# Mutating a nanobody against Sm D2

The target was small nuclear ribonucleoprotein Sm D2 from Cyperoideae: MEDDTNTKKEEEEFSTGPLSVLMMSVKNNTQVLINCRNNKKLLGRVRAFDRHCNMVLENVREMWTEVPKTGKGKKKALPVNKDRFISKMFLRGDSVIIVLRNPK

The starting nanobody, numbered sequentially rather than by an antibody scheme: QVQLVESGGGLVQAGGSLRLSCVVSGSISSILEMGWYRQAPGKQRELVAAIGRDGGAQYVDSVKGRFTISKDNAKKTVYLQMNSLKPEDTADYFCNLLRLRGRIEEVWGQGTQVTVSS

This is the structural model for those sequences.
């Protein structure tokens, strides 16, 4: 009885609350762009999530920029954009700063 | 190539407001996200706000309710309206964009200084 009521309340919260961005990704199979701590960004689809913003992501492009350290060498290093593909990953909710919809 | 030019920084009293502007030179097609970051002396650059292709905006907790990000595609400009400014908002503010053109590209502006005095 109460378990059914709690599930209904969670669905309503996910449909209208701040996690609706994740719910829409799950329902519509659309991408989100996630800004993570450590200045990495993830472009991917949400397969599943919970109320703490922990999520399973699929077909993820992880993106970041590196500035190589100037070692004992004589040349200044230029910033380099990096990315990699991750077919499926778990993301802890405490790593998430913001999530943007990226339909299409 | 794409370049970003920020303006609108300056000195303001606590409780005051500033509006930052970031003008994009070049094509704005294929942009995934534009955003504002800030860097205080001795600290890492941190995300403040971002706006996606559909105009959806998101904010870090420390600025929610005080800052508003918006864009004007006709002017190729993204804005950050900063209200109720606090001394802890003092930083160099940078405009950023992320686009996908065969590969992912992140572009940064030069920054504009915001100083909030008590």
């Amino acid at each position: 009885m109460e378990d059914d009521t709690n599930t209904k309340k969670e669905e309503e919260e996910f449909s209208t609350g701040p996690l609706s961005v994740l719910m829409m990704s799950v329902k519509n199979n659309t991408q989100v762009l996630i800004n993570c701590r450590n200045n990495k960004k993830l472009l991917g689809r949400v397969r599943a999530f919970d109320r703490h913003c922990n999520m399973v992501l699929e077909n993820v492009r992880e993106m970041w920029t590196e500035v190589p350290k100037t070692g004992k060498g004589k040349k200044k290093a230029l910033p380099v954009n990096k990315d990699r593909f991750i077919s499926k990953m778990f993301l802890r909710g405490d790593s998430v700063i913001i999530v943007l919809r990226n339909p299409k | 190539q794409v370049q970003l030019v920020e303006s609108g920084g300056g000195l303001v009293q606590a409780g005051g407001s500033l509006r930052l502007s970031c003008v994009v030179s070049g094509s704005i097609s294929s942009i995934l996200e534009m955003g504002w970051y800030r860097q205080a002396p001795g600290k890492q650059r941190e995300l403040v706000a971002a706006i996606g292709r559909d105009g959806g905006a998101q904010y870090v907790d420390s600025v929610k309710g005080r800052f508003t990000i918006s864009k004007d595609n006709a002017k190729k400009t993204v804005y950050l309206q900063m209200n109720s400014l606090k001394p802890e908002d003092t930083a160099d503010y940078f405009c950023n964009l992320l686009r996908l053109r065969g590969r992912i590209e992140e572009v940064w502006g030069q920054g504009t200084q915001v100083t909030v005095s008590s």

All structures and binding outcomes here are computer predictions, not measurements.

## Variant 1

S29L/E33Q/Q58Y/I104V was predicted to improve binding greatly. In CDR2, Y58 lay against target I98, V99 and L100, and its hydrogen bond went to the backbone of target R101, where glutamine had reached V99. In CDR1, Q33 gave up a salt bridge to target K41 but kept its hydrogen bond to N35, while L29 made no lasting contact. In CDR3, V104 traded target R61 for N81 and D83, keeping M63. No single mutation could be credited, and all four were carried forward.

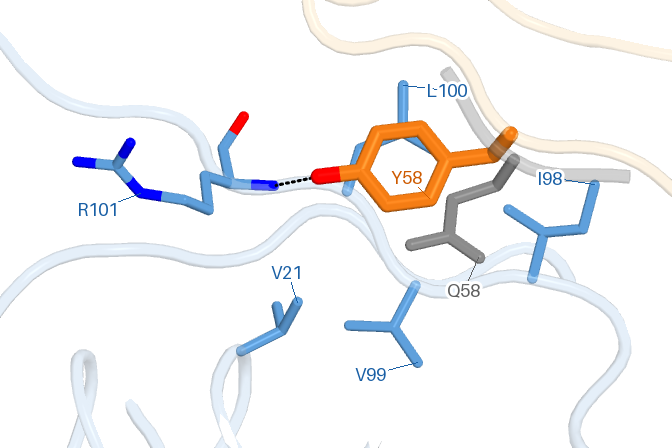
Q58Y beside target I98, V99, L100 and R101, with the old side chain gray, the new one orange and target residues blue. Dashes in these pictures mark polar contacts in a single prediction; the description keeps to bonds found in a majority of the models.

## Variant 2

Q33F/A50V/D54P/Y58R was predicted to impair binding severely. No reliable pose emerged. The changes removed Q33's hydrogen bond to target N35 and D54's salt bridge to target R101, and put a positive charge near that same arginine. Any of these could have hurt.

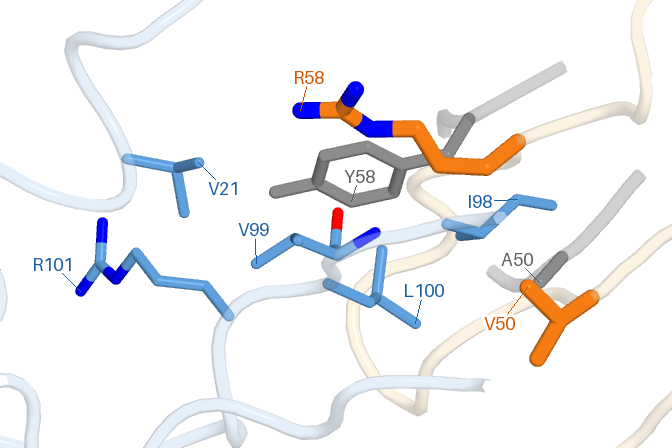
Y58R and A50V with target I98, L100 and R101.

## Variant 3

L32N/Q33H brought a large predicted loss of binding, with the nanobody's placement left uncertain. Binder L32 had rested on target L43 and M63, greasy neighbors that probably suit polar asparagine poorly, though histidine may also have disturbed the bond to target N35.

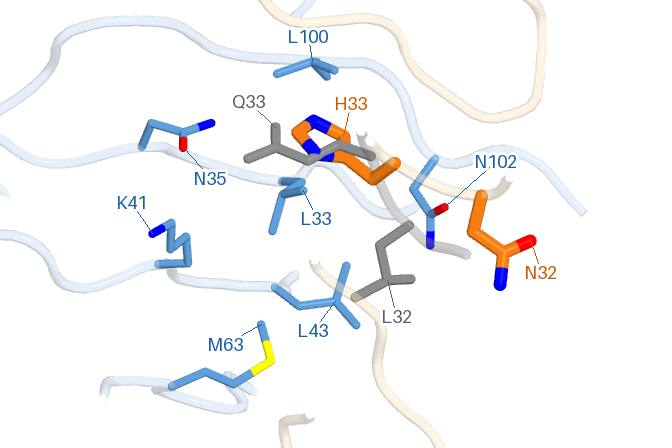
L32N/Q33H overlaid on the earlier pose, near target L33, N35, L43 and M63.

## Variant 4

Q33L/Y58V/Y59A/L100D was predicted to weaken binding sharply and gave no dependable structure. Leucine could not reproduce Q33's hydrogen bond to target N35, and aspartate replaced the nonpolar side chain that had leaned on target R61.

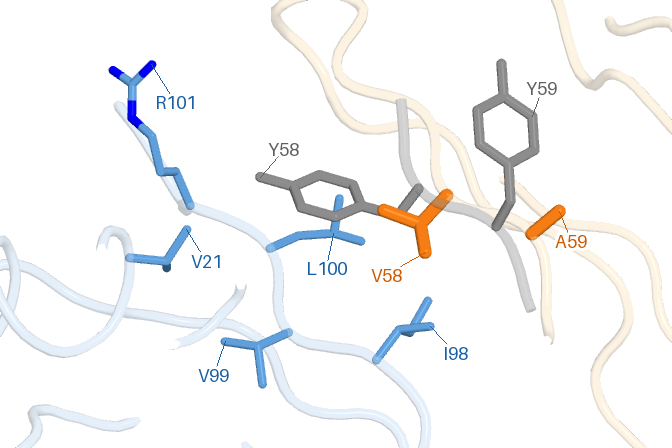
Y58V and Y59A beside target I98, V99 and L100.

## Variant 5

L32I alone was predicted to impair binding greatly. Isoleucine touched target L33 instead of L43 and M63. Two backbone hydrogen bonds appeared elsewhere, but binder D54, Y58 and L100 each lost a contact. Since the two side chains are similarly hydrophobic, shape seemed to matter: isoleucine branches closer to the backbone.

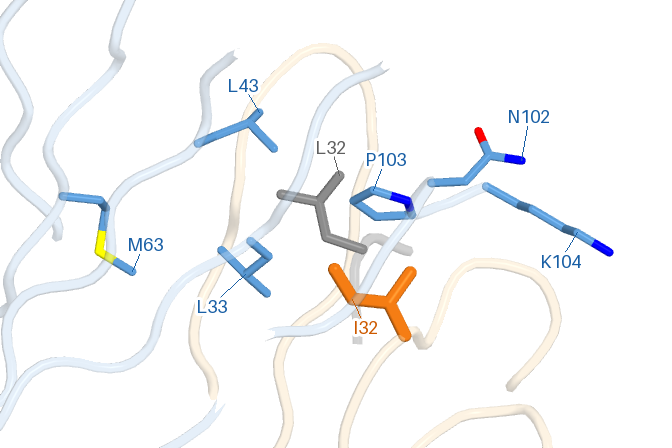
L32I among target L33, L43 and M63.

## Variant 6

With Y59I, predicted binding declined. This CDR2 tyrosine had only grazed target I98, and isoleucine made no steady contact. Binder Y58 also lost its hydrogen bond to target R101 amid other small rearrangements, so Y59 may have helped indirectly by positioning its neighbor.

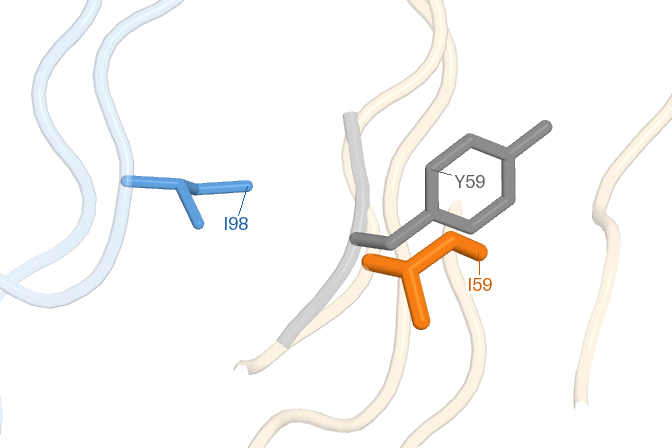
Y59I next to target I98.

## Variant 7

L32Y/R53S/Y59M/E105D was predicted to impair binding heavily, and the complex could not be modelled with confidence. A bulky ring replaced the leucine on target L43 and M63, while serine was probably too short to keep R53's hydrogen bond to target N102.

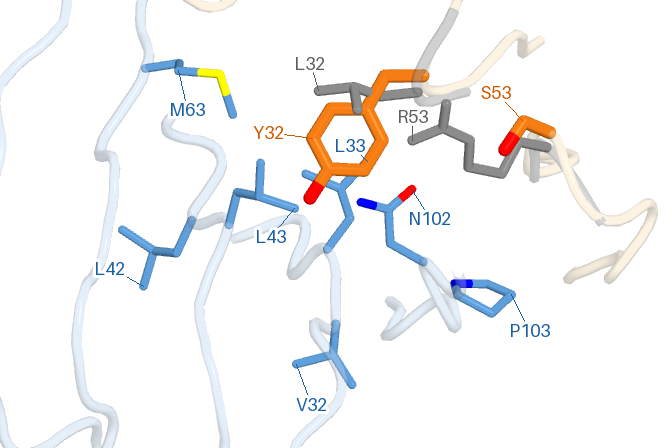
L32Y and R53S overlaid on the earlier pose, with target L43, M63 and N102.

## Variant 8

For D54P/L98D, the prediction was much weaker binding, without a trustworthy pose. Proline removed the charge that paired with target R101. Aspartate put a charge where CDR3's L98 had packed against target L33 and K41, which could be costly even beside a lysine.

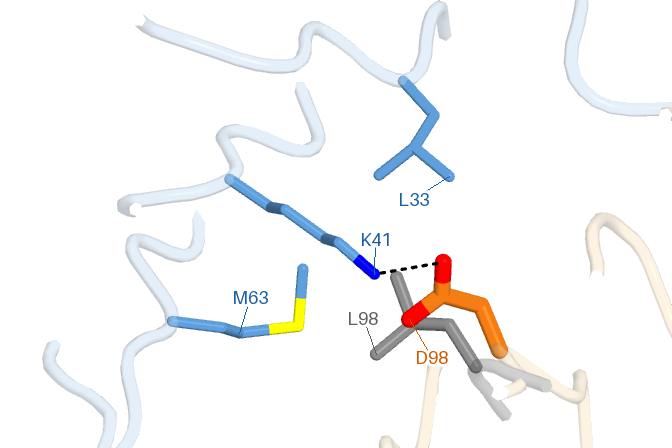
L98D near target L33, K41 and M63.

## Variant 9

Y58W/Y59I was predicted to impair binding substantially. The nanobody shifted, and W58 lay on target I97 and I98, losing tyrosine's contacts with V99, L100 and R101. Binder L32 also left target M63, although CDR3 gained contacts. Y59I alone had cost less, suggesting that the larger ring added to the damage.

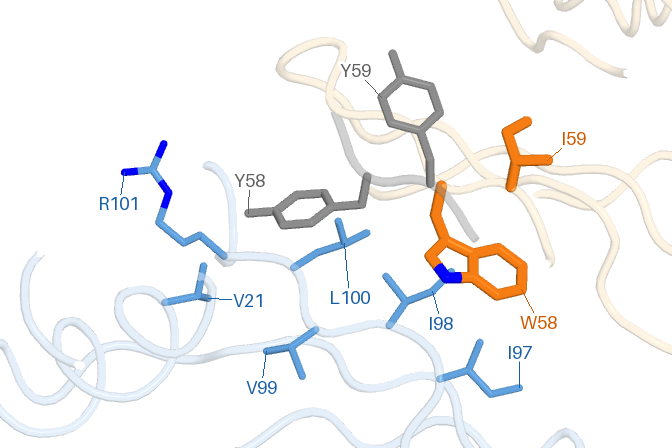
Y58W/Y59I beside target I97, I98, L100 and R101.

## Variant 10

Predicted binding fell steeply with Y59D/L98F, and no convincing arrangement was found. Phenylalanine may have been too bulky for leucine's place against target L33 and K41, but losing Y59 could also have contributed.

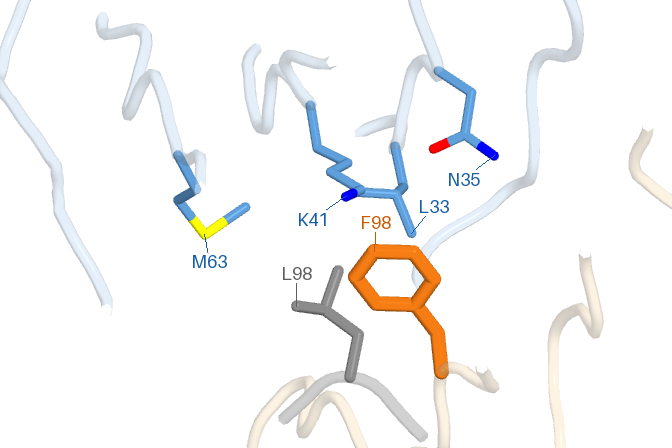
L98F with target L33, N35, K41 and M63.

## Variant 11

Y58L/L100G was predicted to impair binding markedly, leaving the pose unresolved. Leucine lacked the hydroxyl available for bonding to the backbone of target R101. Glycine removed the side chain resting on target R61 and may have loosened CDR3.

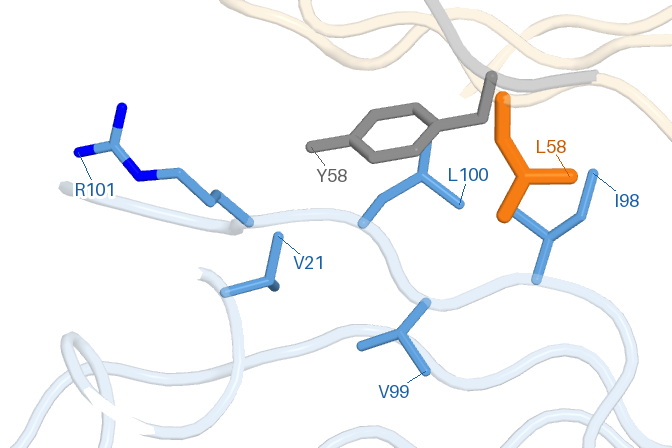
Y58L overlaid on the earlier pose, by target I98, L100 and R101.

## Variant 12

Q33V/Y58E gave a large drop in predicted binding. Binder V33 touched target L33 and L100, and E58 touched target I98 and L100, but the hydrogen bonds from both positions were gone. Binder L32, A50 and D54 lost contacts too. Packing at the mutated sites apparently did not compensate.

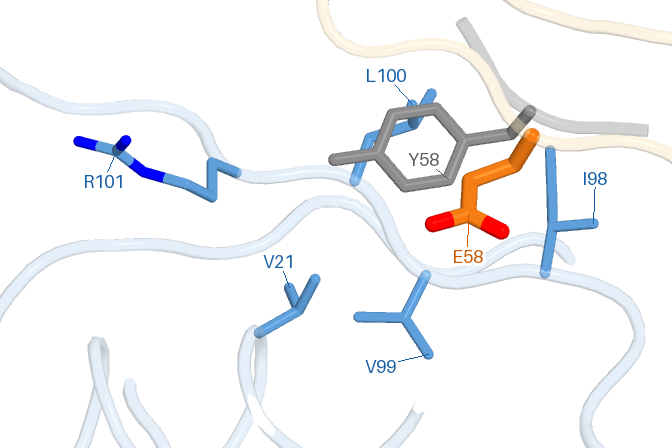
Y58E alongside target I98, L100 and R101.

## Variant 13

Y59T/L98W/V104F/E105G was predicted to impair binding badly and yielded no credible complex. Two large aromatics replaced compact CDR3 side chains that had fitted against target L33, K41, M63, N81 and D83. Crowding was one plausible cause.

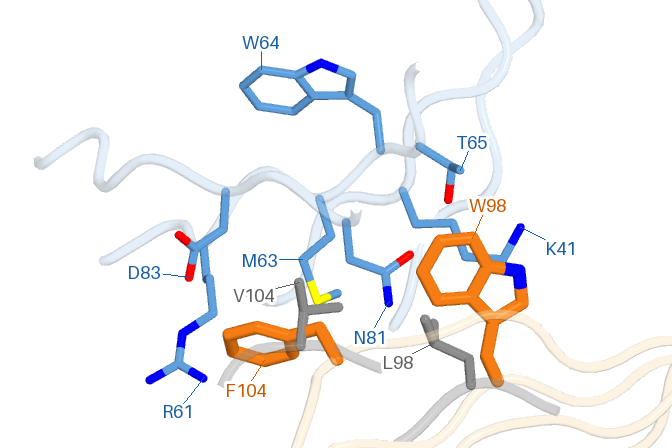
V104F and L98W near target K41, M63, N81 and D83.

## Variant 14

G52S/E105S led to far weaker predicted binding and an uncertain pose. Binder G52 had merely brushed target L100, and binder E105 target N81, so the contacts did not explain the loss.

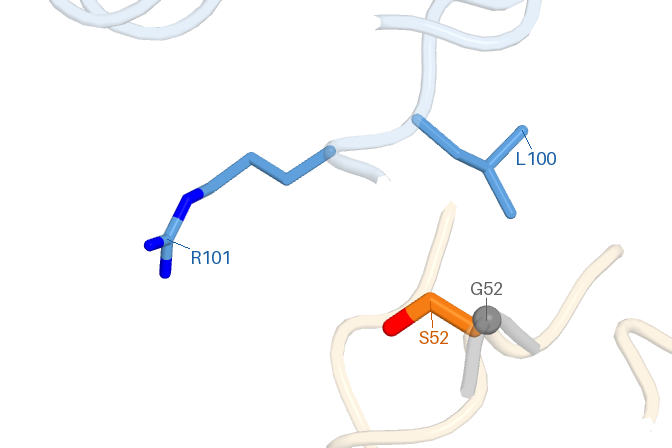
G52S overlaid on the earlier pose, near target L100 and R101.

## Variant 15

Y58N was predicted to improve binding. Asparagine kept the contact with target I98 and hydrogen-bonded to the backbone of V99, as the original glutamine had. Binder Q33 regained target L100, while A50 lost it. An aromatic ring was evidently unnecessary here, and a small amide may have fitted the target's strand more easily. This became the best design so far.

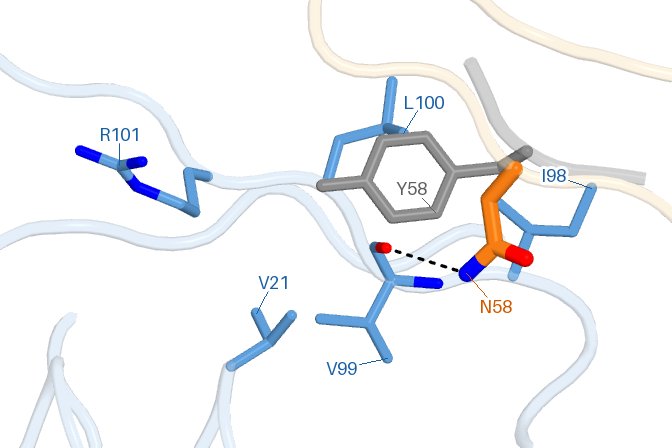
Y58N beside target I98, V99 and L100.

## Variant 16

G52A/R53K/Y59L/E105Y was predicted to impair binding strongly, with no well-defined pose. Lysine kept R53's charge but perhaps not its hydrogen bond to target N102. The other three positions had made only marginal contact, leaving the cause unclear.

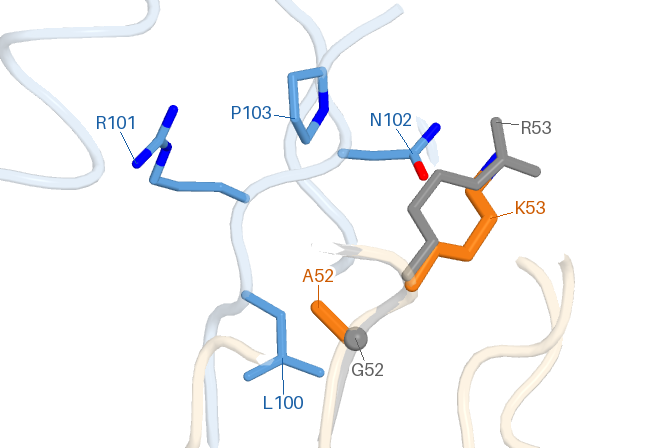
R53K and G52A overlaid on the earlier pose, with target L100, R101 and N102.

## Variant 17

A major predicted loss of binding followed N58R/L98I/V104Y/E106D, and the nanobody could not be placed reliably. CDR3's E106 had formed a salt bridge with target K41 and a hydrogen bond with T65, which the shorter aspartate might not reach. Tyrosine may also have crowded target M63 and N81.

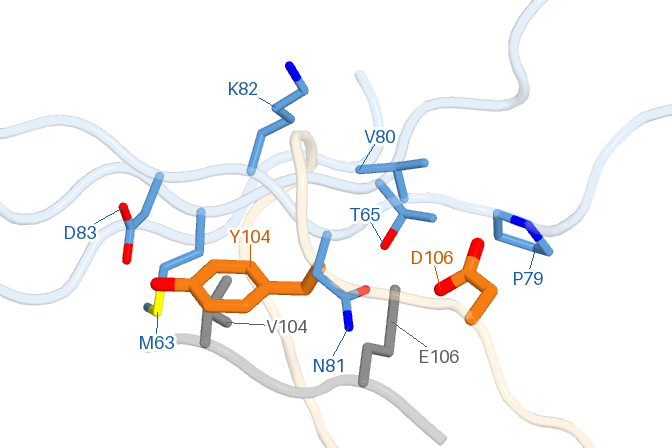
V104Y and E106D overlaid on the earlier pose, near target M63, T65, N81 and D83.

## Variant 18

L32F/R53E/N58F/E106G was predicted to impair binding drastically. It produced no firm pose, having altered four contact residues together. Among other changes, glycine could not bond to target K41 and T65 as E106 had, nor phenylalanine to the backbone of target V99.

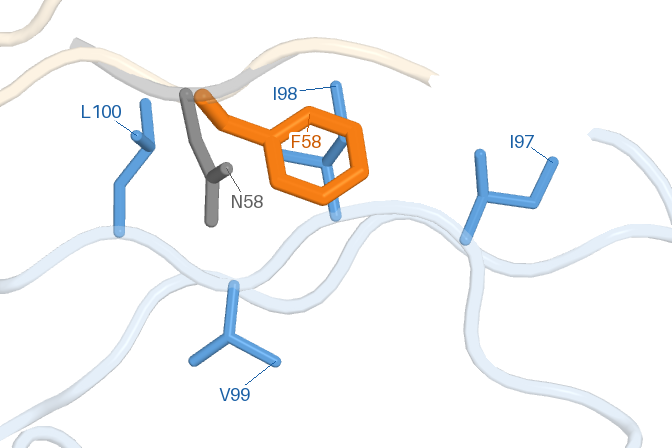
N58F overlaid on the earlier pose, beside target I98, V99 and L100.

## Variant 19

N58G/L100W was predicted to improve binding. Binder G58 lost the hydrogen bond to target V99 and only skimmed the surface. W100 kept leucine's contact with target R61 and extended to D83, to which the backbone of binder V104 gained a hydrogen bond. Tryptophan's broad ring often packs well against arginine and may explain the gain, though neither mutation was tried alone. Both were kept.

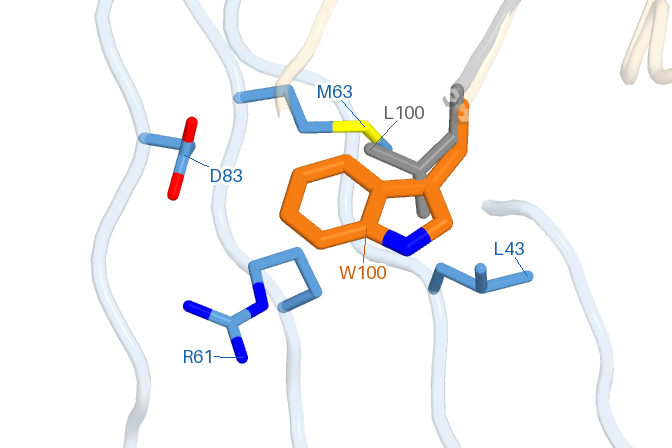
L100W with target L43, R61, M63 and D83.

## The final design

Variant 19 was the best overall. It carried S29L/E33Q/Q58G/L100W/I104V relative to the start, with much better predicted binding and a confidently modelled interface.

Its sequence: QVQLVESGGGLVQAGGSLRLSCVVSGSILSILQMGWYRQAPGKQRELVAAIGRDGGAGYVDSVKGRFTISKDNAKKTVYLQMNSLKPEDTADYFCNLLRWRGRVEEVWGQGTQVTVSS

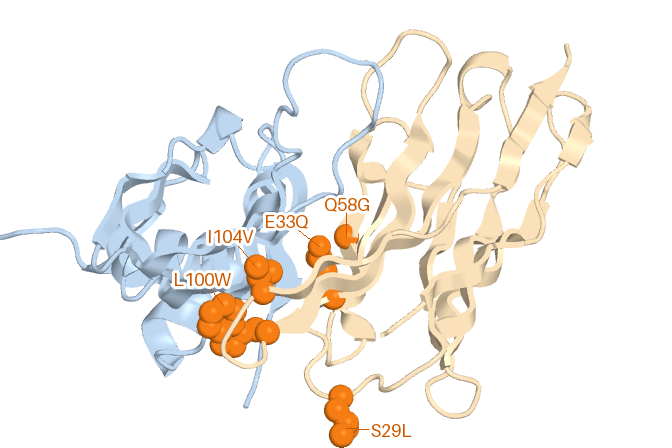
The final complex, with the target pale blue, the binder pale orange and side chains that differ from the start as orange spheres.

## What this target wants

The predictions favor nonpolar packing on the target's strands. Binder L32 covered target L33, L43 and M63, and even isoleucine was a poor substitute. Binder L98 lay on target L33 and K41, V104 on M63 and N81 through D83, and W100 on R61 and D83. Binder L47 and A50 covered target I98.

Around that core, the favored designs kept polar partners: binder Q33 for target N35, Y37 for K41, E106 for K41 and T65, R53 for N102, and acidic D54 for R101. These were never changed singly, so their individual value is uncertain.

At binder position 58, asparagine beat tyrosine, and glycine worked alongside W100, so neither a ring nor a hydrogen bond appeared essential. The predictions argue against replacing L32 or Y59. More tentatively, because the evidence came from combined mutations, they disfavor aromatics at binder positions 98 and 104, aspartate at 98 or 100, and removal of the polar partners.